The target is glycine cleavage system H protein from Saccharomycetales.

Target sequence: MFSSIAKSSTILSRSSFRLFLRAQSTNALTKTQLPFAYSPTGPASIKYTTQHEWLATHSDKTTFLGITKYAADALGDATYIELPEIDTEVEAGDSISSVESVKSASEIYFPIKGTVVEVNENLIENPQLINIDPMGSGWIAKIKIDDEKDLVSKDLLELEQYENYLKNHTEE

Starting antibody Fv, numbered sequentially along each chain: VH: QVQLQESGPGLVKPSETLSLTCTVSGGSISSRGLIWTWIRQSPGKGLEWIGHILDGKYPSYNPSLKSRLTISIDTSKTQFSLKLSSVTAADTAIYYCVRYDYASKTEIWGQGTMVTVSS VL: DIQMTQSPSSLSASVGDRVTITCQASQDIYNFLNWYQQKPGKAPKLLIYDASNLQTGVPSRFSGSGSGTDFTFTISSLQPEDIATYFCQHKQWGQRAFGGGTKVEIK

Predicted structure:
């Protein structure tokens, strides 16, 4: 899905080169915002997908979902987002949301099993919050995951692994 | 072009229910990306957001009015409505219906309708 | 809930003057702030959306700036047709609130 976002980023000017280098360091969670600050010590697990989603899982199995700074920049200014309904059961790999900009539209996937418990209703009216703070207040949904063991997967990346993935795949 | 027109009684007695209807012509009321809104304006409180329905399915109400307030949509009549129970003189105002398109960032306002709460 | 404090409540200025109006939010509203113009007997008109973006058809002498909690609206060169009341409005967390308004008059 986010391959279209990566294609969009390859159109960027010389300032994109500076953004690309700095974006590697900016795909970390914003520590003052709800996805990190939901618990006093922050999430127990922070994972990334090659489809440019991030997952911040807390000890009560509450998992915040969003898209990375890289993906938000490649998408462009968001104009609409379709959020999942509360209590929707999610299977691994399901598309649970879609986001649109003037340039493109992208599906947002969730990689493991869970149930949607909350959505960021601020995004419905203000989808540009995805661009303003994608790693914090631009979170998309809270999903109560079924089993924390599902987070232990080679397909789920730590931040450094994700940044290495970007470095090796955005030149395409 | 889409047009909005408020209708309802101009005079309501204290303790009764204020009921207003916004009739929408030239467009659909259930389209995604639209916010259907009630706003009022009085000399004592200026402009006050009453509440809205977002995408035809997500209501949100001003906390100060929430206990007395219902906003609803009738897609078959292309209308949305306001009911405010237990009115007092403080509810005397010009009432506007508004469509906000949050993708294009454009708005359409009705002309407003004056409602007086008086015995 | 989010309180909007708008200053000043009224001002007088000469044609050609720079006019500045401020709004302060009680908590972070990012750039989710609009500016409206209302002329007597008319519905409010949206001038600036999302803090700084000029609505289609609005003259370029109008501008907005700010983010977070502090916002400024500017008329770079006041014109006679700009006599109106100006309002800020936030749109955060599925709610809206307006500032108290600023009545702008010509000296």
């Amino acid at each position: 899905m986010f391959s279209s976002i990566a294609k969009s980023s390859t159109i960027l000017s010389r300032s994109s080169f500076r953004l690309f280098l700095r974006a590697q360091s900016t795909n970390a969670l914003t520590k003052t915002q709800l996805p990190f600050a939901y618990s006093p010590t922050g999430p127990a697990s922070i994972k990334y997908t090659t489809q440019h989603e991030w997952l911040a899982t807390h000890s009560d199995k509450t998992t915040f979902l969003g898209i990375t700074k890289y993906a938000a920049d490649a998408l462009g200014d968001a104009t609409y987002i379709e959020l999942p309904e509360i209590d929707t059961e999610v299977e691994a790999g399901d598309s649970i949301s879609s986001v649109e900009s003037v340039k493109s539209a992208s599906e947002i996937y969730f990689p493991i099993k869970g149930t949607v418990v909350e959505v960021n209703e601020n995004l419905i009216e203000n989808p540009q919050l995805i661009n303003i703070d994608p790693m914090g207040s631009g979170w998309i949904a809270k999903i109560k995951i079924d089993d924390e063991k599902d987070l232990v997967s080679k397909d789920l990346l730590e931040l450094e692994q994700y940044e290495n993935y970007l470095k090796n795949h955005t030149e395409e | 072009q889409v047009q909005l027109q408020e209708s309802g009684p101009g005079l309501v007695k204290p303790s009764e229910t204020l009921s207003l209807t916004c009739t929408v012509s030239g467009g659909s009321i259930s389209s995604r990306g639209l916010i259907w809104t009630w706003i009022r304006q009085s000399p004592g409180k200026g402009l006050e957001w009453i509440g809205h329905i977002l995408d035809g399915k997500y209501p949100s109400y001003n906390p100060s009015l929430k206990s007395r307030l219902t906003i609803s949509i009738d897609t078959s009549k292309t209308q949305f409505s306001l009911k405010l129970s237990s009115v007092t003189a403080a509810d005397t105002a010009i009432y506007y219906c508004v469509r906000y398109d949050y993708a294009s960032k454009t708005e359409i306002w009705g002309q407003g309708t004056m409602v007086t709460v008086s015995s | 809930d989010i309180q909007m404090t708008q200053s000043p409540s009224s001002l007088s200025a000469s044609v050609g003057d720079r006019v500045t109006i401020t709004c302060q939010a009680s908590q972070d509203i990012y750039n989710f702030l609009n500016w409206y113009q209302q002329k007597p007997g008319k519905a409010p008109k949206l001038l600036i959306y999302d803090a700084s973006n000029l609505q289609t058809g609005v003259p370029s002498r109008f501008s907005g700036s700010g983010s977070g909690t502090d916002f400024t609206f500017t008329i770079s060169s006041l014109q006679p047709e700009d006599i109106a009341t100006y309002f800020c409005q936030h749109k955060q967390w599925g709610q809206r609130a307006f500032g108290g308004g600023t009545k702008v008059e010509i000296k």

Nothing here was tested in an assay: all structures and effects on binding are a model's predictions.

## Variant 1: VL Asn31Ile

In the predictions, VL Asn31Ile appears to boost binding greatly. The original asparagine in CDR-L1 only grazes target Gln128 and Ile132, whereas isoleucine rests against Ile132. Pairing two branched hydrocarbon side chains plausibly buries greasy surface that a polar amide covers poorly.

Other contacts move too. VH Arg32 trades its salt bridge with target Glu100 for a hydrogen bond to Tyr80, and VL Gln92 gains a hydrogen bond to target Asn126. VH Tyr102 leaves target Tyr80, and VL Asp50 loses its bond to target Gln128. The gain may therefore not be purely local. This variant becomes the parent sequence.

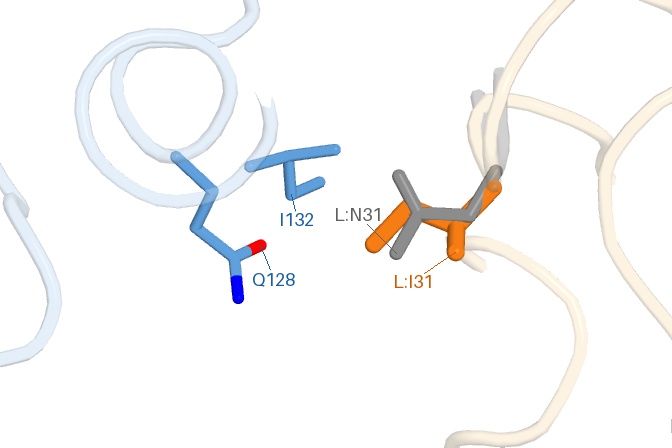
VL Asn31Ile beside target Gln128 and Ile132, with the old side chain in gray, the new one in orange and target residues in blue. Only one of the repeated predictions is pictured each time, with dashes for its possible hydrogen bonds; the discussion ignores those that don't recur across predictions.

## Variant 2: VL Gln92Phe

Here VL Gln92Phe keeps predicted binding about steady. In the parent sequence, this CDR-L3 glutamine hydrogen-bonds to target Asn122 and Asn126. Phenylalanine cannot make those side-chain bonds and instead lies against Asn122 and Leu129, while VL Phe32 loses contact with target Ile132. The new nonpolar contact seems roughly to offset the losses. The mutation is not kept.

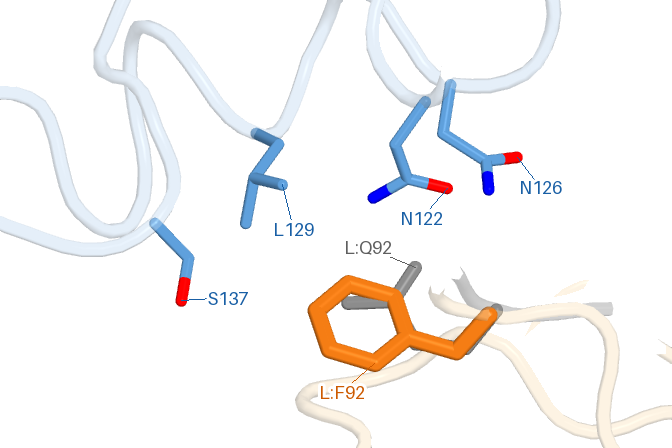
VL Gln92Phe with target Asn122, Asn126, Leu129 and Ser137.

## Variant 3: VL Lys91His and Gly94Asn

Against the target, the form with VL Lys91His and Gly94Asn is predicted to perform better than the parent sequence. Both positions lie in CDR-L3. Lys91 forms a salt bridge with target Glu125 and bonds to Asn126 through side chain and backbone. Histidine replaces the salt bridge with a hydrogen bond, still lies against Glu125 and keeps the links to Asn126. Its rigid ring can both donate and accept hydrogen bonds, which may suit this acid and amide pair.

Gly94 hardly reaches target Asn122, but Asn94 makes a backbone hydrogen bond to it and also bonds to target Glu121. Either mutation could account for the improvement, and both enter the parent sequence.

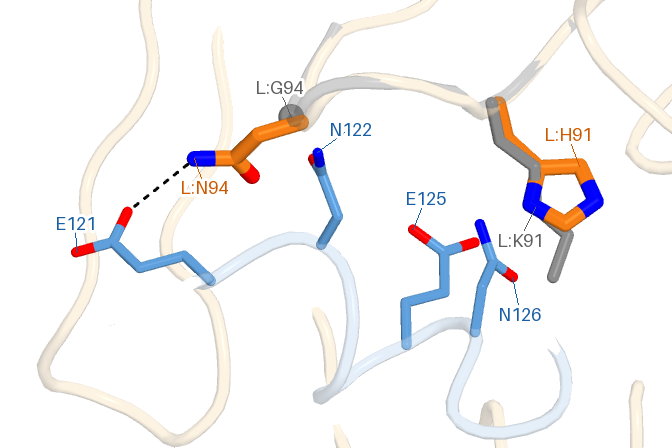
VL Lys91His and Gly94Asn with target Glu121, Asn122, Glu125 and Asn126.

## Variant 4: VH Asp55Ser

For the VH Asp55Ser variant, predicted binding persists more or less unchanged. Aspartate and serine alike only brush target Ile124 from CDR-H2, so removing the charge seems to matter little in this pose. VH Arg32 loses its hydrogen bond to target Tyr80 at no evident cost. The parent sequence keeps Asp55.

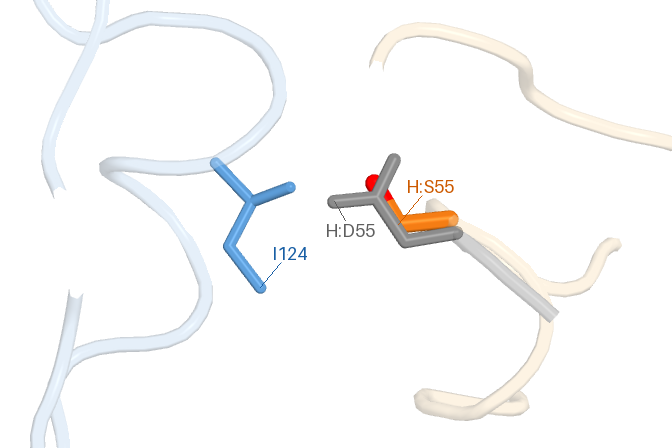
VH Asp55Ser near target Ile124.

## Variant 5: VL Asn94Ser and Arg96Lys

The predicted annotation for VL Asn94Ser with Arg96Lys is affinity-neutral. Serine gives up asparagine's hydrogen bond to target Glu121, but keeps the backbone bond to Asn122 and adds a bond to that residue's main chain. Lysine preserves the salt bridge that Arg96 makes from CDR-L3 to target Glu125.

Elsewhere, VH Arg32 loses its bond to target Tyr80, and VH Tyr100 its contact with target Glu125. Both replacements conserve the chemistry, small and polar at 94 and positive at 96, which probably explains the even result. Neither is carried forward.

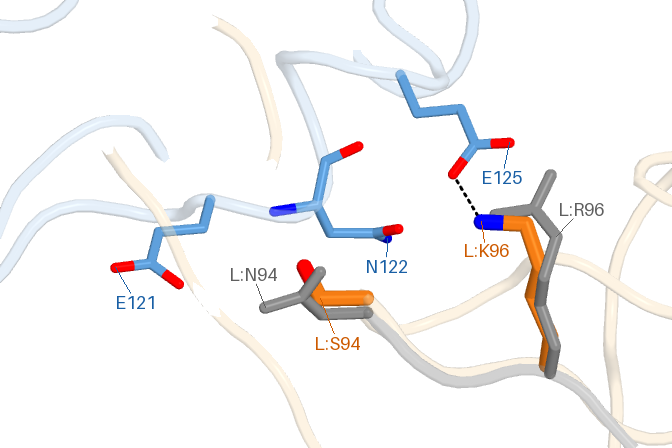
VL Asn94Ser and Arg96Lys with target Glu121, Asn122 and Glu125.

## Variant 6: VH Tyr102Ile and VL Trp93Leu

The combined VH Tyr102Ile and VL Trp93Leu change helps binding in the model. In CDR-H3, isoleucine covers target Ile124 and Glu125 just as tyrosine does, with less bulk. In CDR-L3, tryptophan's contact with target Ser137 gives way to a backbone hydrogen bond from Leu93 to target Asn122.

CDR-H2 gains contacts, with VH Asp55 meeting target Ile124 and VH Tyr58 meeting target Val119. VL Gln92 bonds to target Asn122 in place of Asn126, while VH Arg32 and Tyr100 stop leaning on target Tyr80 and Glu125, respectively. Trimming two large aromatics may let the Fv settle more snugly, though their contributions cannot be separated. Both join the parent sequence.

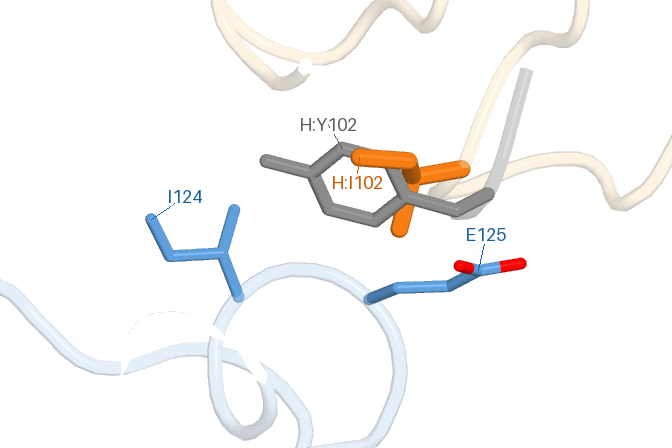
VH Tyr102Ile with target Ile124 and Glu125.

## Variant 7: VL Tyr30Asn and His91Phe

In the predictions, VL Tyr30Asn with His91Phe appears to compromise binding severely. The model cannot place this variant on the target with confidence, so only the old contacts can be read. Tyr30 in CDR-L1 spreads over target Leu129, Ile132 and Ser137 and hydrogen-bonds to Asp133 and Ser137, a span that asparagine is probably too short to cover. Phenylalanine keeps a ring at 91 but lacks the nitrogens that let histidine bond to target Glu125 and Asn126. Either loss could be responsible, and both mutations are dropped.

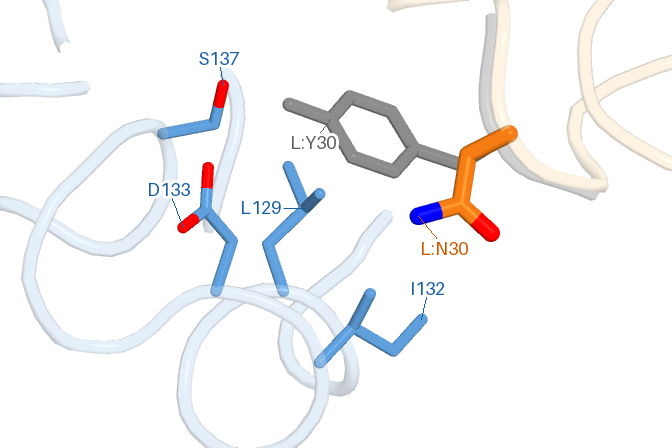
VL Tyr30Asn, laid onto the parent's pose, with target Leu129, Ile132, Asp133 and Ser137.

## Variant 8: VH Arg32Lys and Leu54Tyr

Here VH Arg32Lys with Leu54Tyr lowers predicted binding. In CDR-H1, arginine's hydrogen bond to target Tyr80 is replaced by lysine lying against that ring and forming a salt bridge with Glu100. In CDR-H2, Leu54 contacts target Glu121 and Ile124, but tyrosine retains only Ile124. VH Asp55 also comes away from that isoleucine, while VH Tyr100 regains target Glu125.

The larger ring may fit poorly beside the target helix, although this pair alone cannot assign the loss. The parent sequence stays as it is.

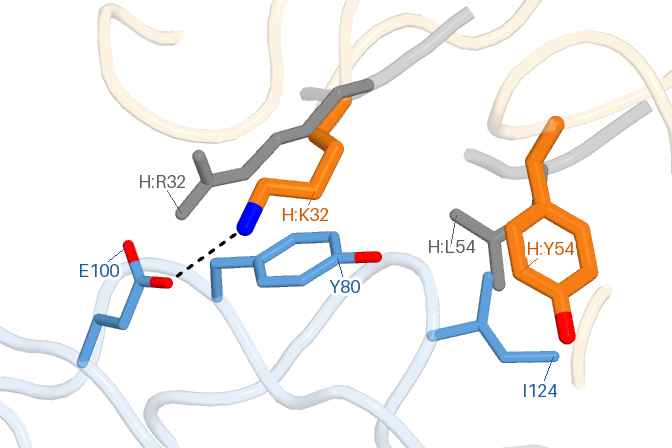
VH Leu54Tyr and Arg32Lys with target Tyr80, Glu100 and Ile124, the parent laid onto the new pose.

## Variant 9: VL Leu93Glu

Against the target, the VL Leu93Glu form is expected to perform on a par with the parent sequence. Leucine's backbone hydrogen bond to target Asn122 disappears, and glutamate makes only glancing contact there. Since a charged residue can replace a hydrophobic one at no clear cost, this side chain probably contributes little to the interface. Leu93 is retained.

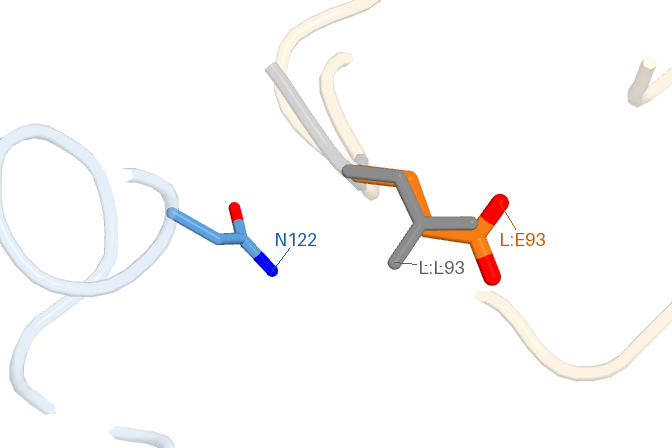
VL Leu93Glu near target Asn122.

## Variant 10: VL Phe32Met and His91Ser

For the variant with VL Phe32Met and His91Ser, predicted binding deteriorates sharply. Phe32 in CDR-L1 covers target Asn126, Gln128, Leu129 and Ile132, while the narrower methionine reaches only Asn126 and Leu129. Serine loses histidine's bonds to target Glu125 and Asn126 and sits almost out of reach.

The Fv shifts on the target. VH Asp55 leaves target Ile124, VH Tyr58 leaves target Val119, and the salt bridge from VH Lys57 to target Glu85 breaks. New contacts from VH Arg32 to target Tyr80 and Glu100, and from VH His52 to target Glu125, do not compensate. Shrinking both residues around target Asn126 plausibly loosens the fit. Neither mutation is kept.

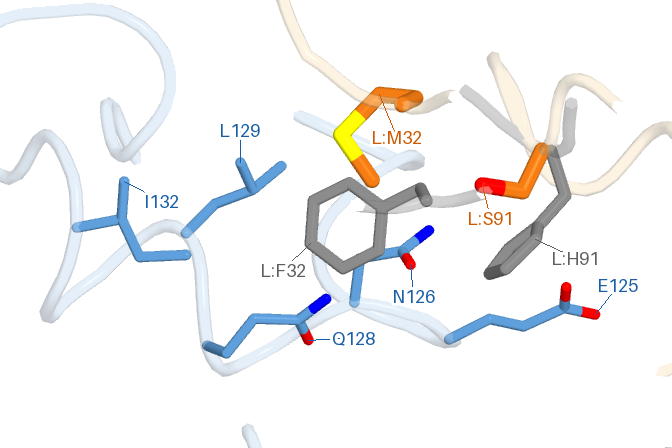
VL Phe32Met and His91Ser with target Glu125, Asn126, Gln128, Leu129 and Ile132.

## Variant 11: VH Ile102Lys and VL Asn94Val

The predicted annotation for VH Ile102Lys with VL Asn94Val is affinity-reducing. Lysine still lies along target Glu125, but exchanges isoleucine's nonpolar contact with Ile124 for a hydrogen bond to its backbone. In the current parent sequence, VL Asn94 simply rests against target Glu121, and valine does the same.

The CDR-H2 contacts with target Ile124, Glu85 and Val119 made by VH Asp55, Lys57 and Tyr58 are lost. VH Arg32 gains contacts with target Tyr80 and Glu100, and VL Asp50 bonds to target Gln128. A charge beside hydrophobic Ile124 is a plausible cause of the decline, but the valine cannot be excluded. Both are discarded.

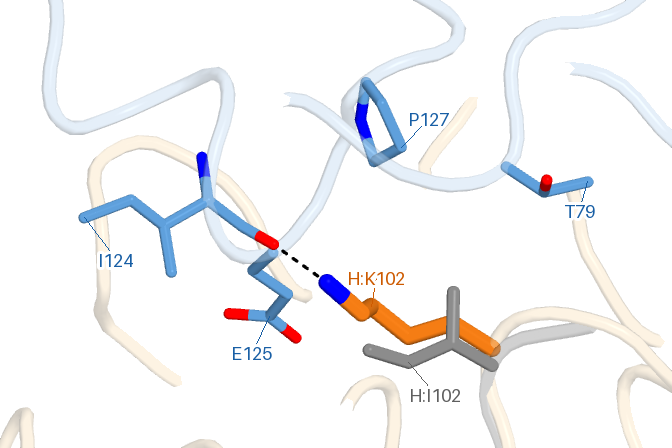
VH Ile102Lys with target Thr79, Ile124, Glu125 and Pro127, the parent laid onto the new pose.

## Variant 12: VH Asp55Leu and VL His91Ala

The combined VH Asp55Leu and VL His91Ala change hurts predicted binding badly. Although hydrophobic, Leu55 fails to take over aspartate's contact with target Ile124 and finds no stable partner. Ala91 keeps the backbone bond to target Asn126 but loses everything the histidine ring supplies, which suggests that the backbone bond alone may be insufficient.

VH Lys57 parts from target Glu85, and VH Tyr58 from target Val119 and Glu121. Gains by VH Arg32 at target Tyr80 and Glu100, and by VH Ile102 at target Pro127, do not make up the difference. The parent sequence is unchanged.

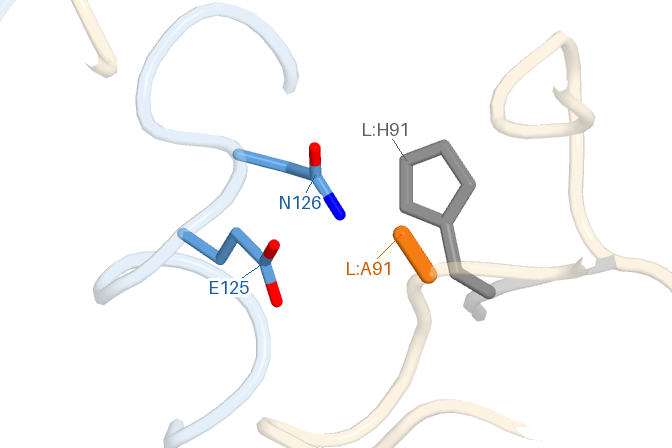
VL His91Ala with target Glu125 and Asn126.

## Variant 13: VH Arg32Ile and VL Asn94Arg

In the predictions, VH Arg32Ile with VL Asn94Arg appears to compromise binding heavily. No reliable binding mode emerges, so there are no new contacts to explain the drop. Isoleucine cannot reproduce arginine's hydrogen bond to target Tyr80, though Variants 4 and 5 lose that bond harmlessly. Arginine at 94 might seem a good partner for target Glu121, yet it could be too bulky for the space asparagine occupies. The cause remains open, and neither mutation is kept.

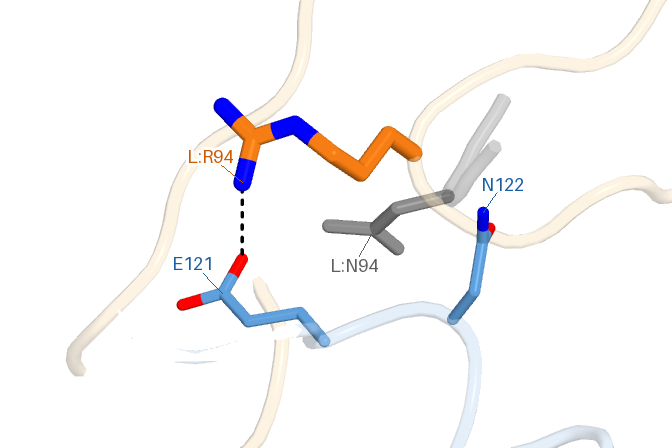
VL Asn94Arg with target Glu121 and Asn122.

## Variant 14: VH Ile102Leu and VL His91Gln

Here VH Ile102Leu with VL His91Gln lowers predicted binding steeply. Leucine keeps the contact with target Glu125 but misses Ile124. Glutamine preserves the side-chain and backbone bonds to target Asn126, yet loses histidine's hold on Glu125.

The Fv moves much as in Variant 10, shedding the same CDR-H2 contacts and gaining the same ones through VH Arg32 and His52. Engaging Glu125 from VL position 91 may be important, as both lysine and histidine do so, but the leucine could also contribute. Both mutations are dropped.

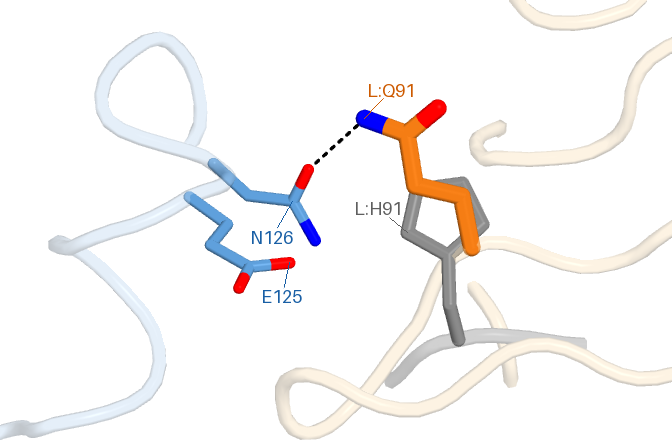
VL His91Gln with target Glu125 and Asn126.

## Variant 15: VH Leu54Tyr

Against the target, the VH Leu54Tyr form is predicted to perform worse than the parent sequence. Tyrosine again keeps target Ile124 and loses Glu121, and both VH Asp55 and Ile102 come away from Ile124. VH Arg32 picks up contacts with target Tyr80 and Glu100, and VH Tyr100 with target Glu125, without rescuing the result.

The ring seems to crowd its neighbours off Ile124. Because it is unfavorable by itself, it could also explain Variant 8 without any penalty from VH Arg32Lys. Leu54 stays.

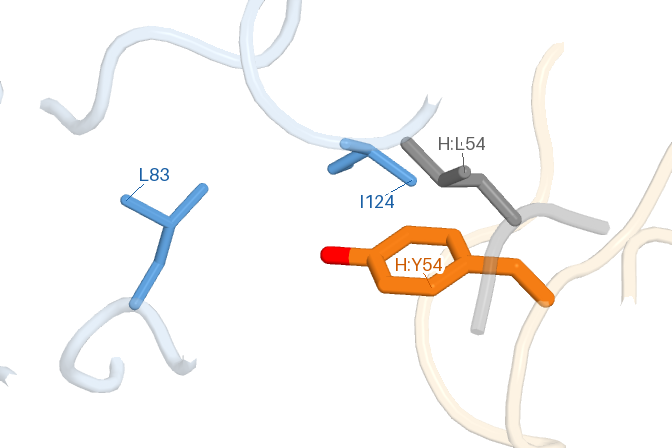
VH Leu54Tyr with target Leu83 and Ile124, the parent laid onto the new pose.

## The final design

The best design overall is Variant 6, which carries VH Tyr102Ile and VL Asn31Ile, Lys91His, Trp93Leu and Gly94Asn. It is predicted to bind far better than the starting Fv, with a confidently modelled interface.

Final sequence: VH: QVQLQESGPGLVKPSETLSLTCTVSGGSISSRGLIWTWIRQSPGKGLEWIGHILDGKYPSYNPSLKSRLTISIDTSKTQFSLKLSSVTAADTAIYYCVRYDIASKTEIWGQGTMVTVSS VL: DIQMTQSPSSLSASVGDRVTITCQASQDIYIFLNWYQQKPGKAPKLLIYDASNLQTGVPSRFSGSGSGTDFTFTISSLQPEDIATYFCQHHQLNQRAFGGGTKVEIK

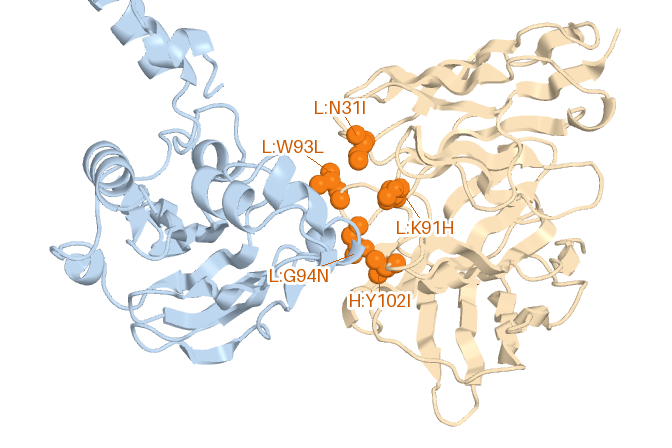
The whole final complex, with the target in pale blue, the binder in pale orange and side chains that differ from the start as orange spheres.

## What the target favors

The predictions favor a binder that grips the largely helical stretch from target Glu121 to Ile132. At its polar center, Glu125 and Asn126, they favor histidine at VL 91 and a positive charge at VL 96, where arginine and lysine both make the salt bridge. Every variant that replaces His91 fares far worse, though each also carries a second mutation.

Around target Leu129 and Ile132, the favored residues are aromatic VL Tyr30 and Phe32, with isoleucine at VL 31. That isoleucine gives the only large gain traceable to a single mutation, although its direct contact is not evident in the final model. At target Ile124, the preference is for the compact aliphatic VH Leu54 and Ile102. VH Tyr58 against target Val119 and VH Lys57 paired with target Glu85 extend this side of the interface.

VL 92 and 93 are more permissive, and small polar residues suit VL 94. The predictions disfavor tyrosine at VH 54 and, with less certainty, lysine or leucine at VH 102, shrinking the CDR-L1 aromatics, and pairing VH Ile32 with VL Arg94. A salt bridge to target Glu100 is no sign of progress, since it recurs in variants that lose CDR-H2 contacts and are predicted to bind less well.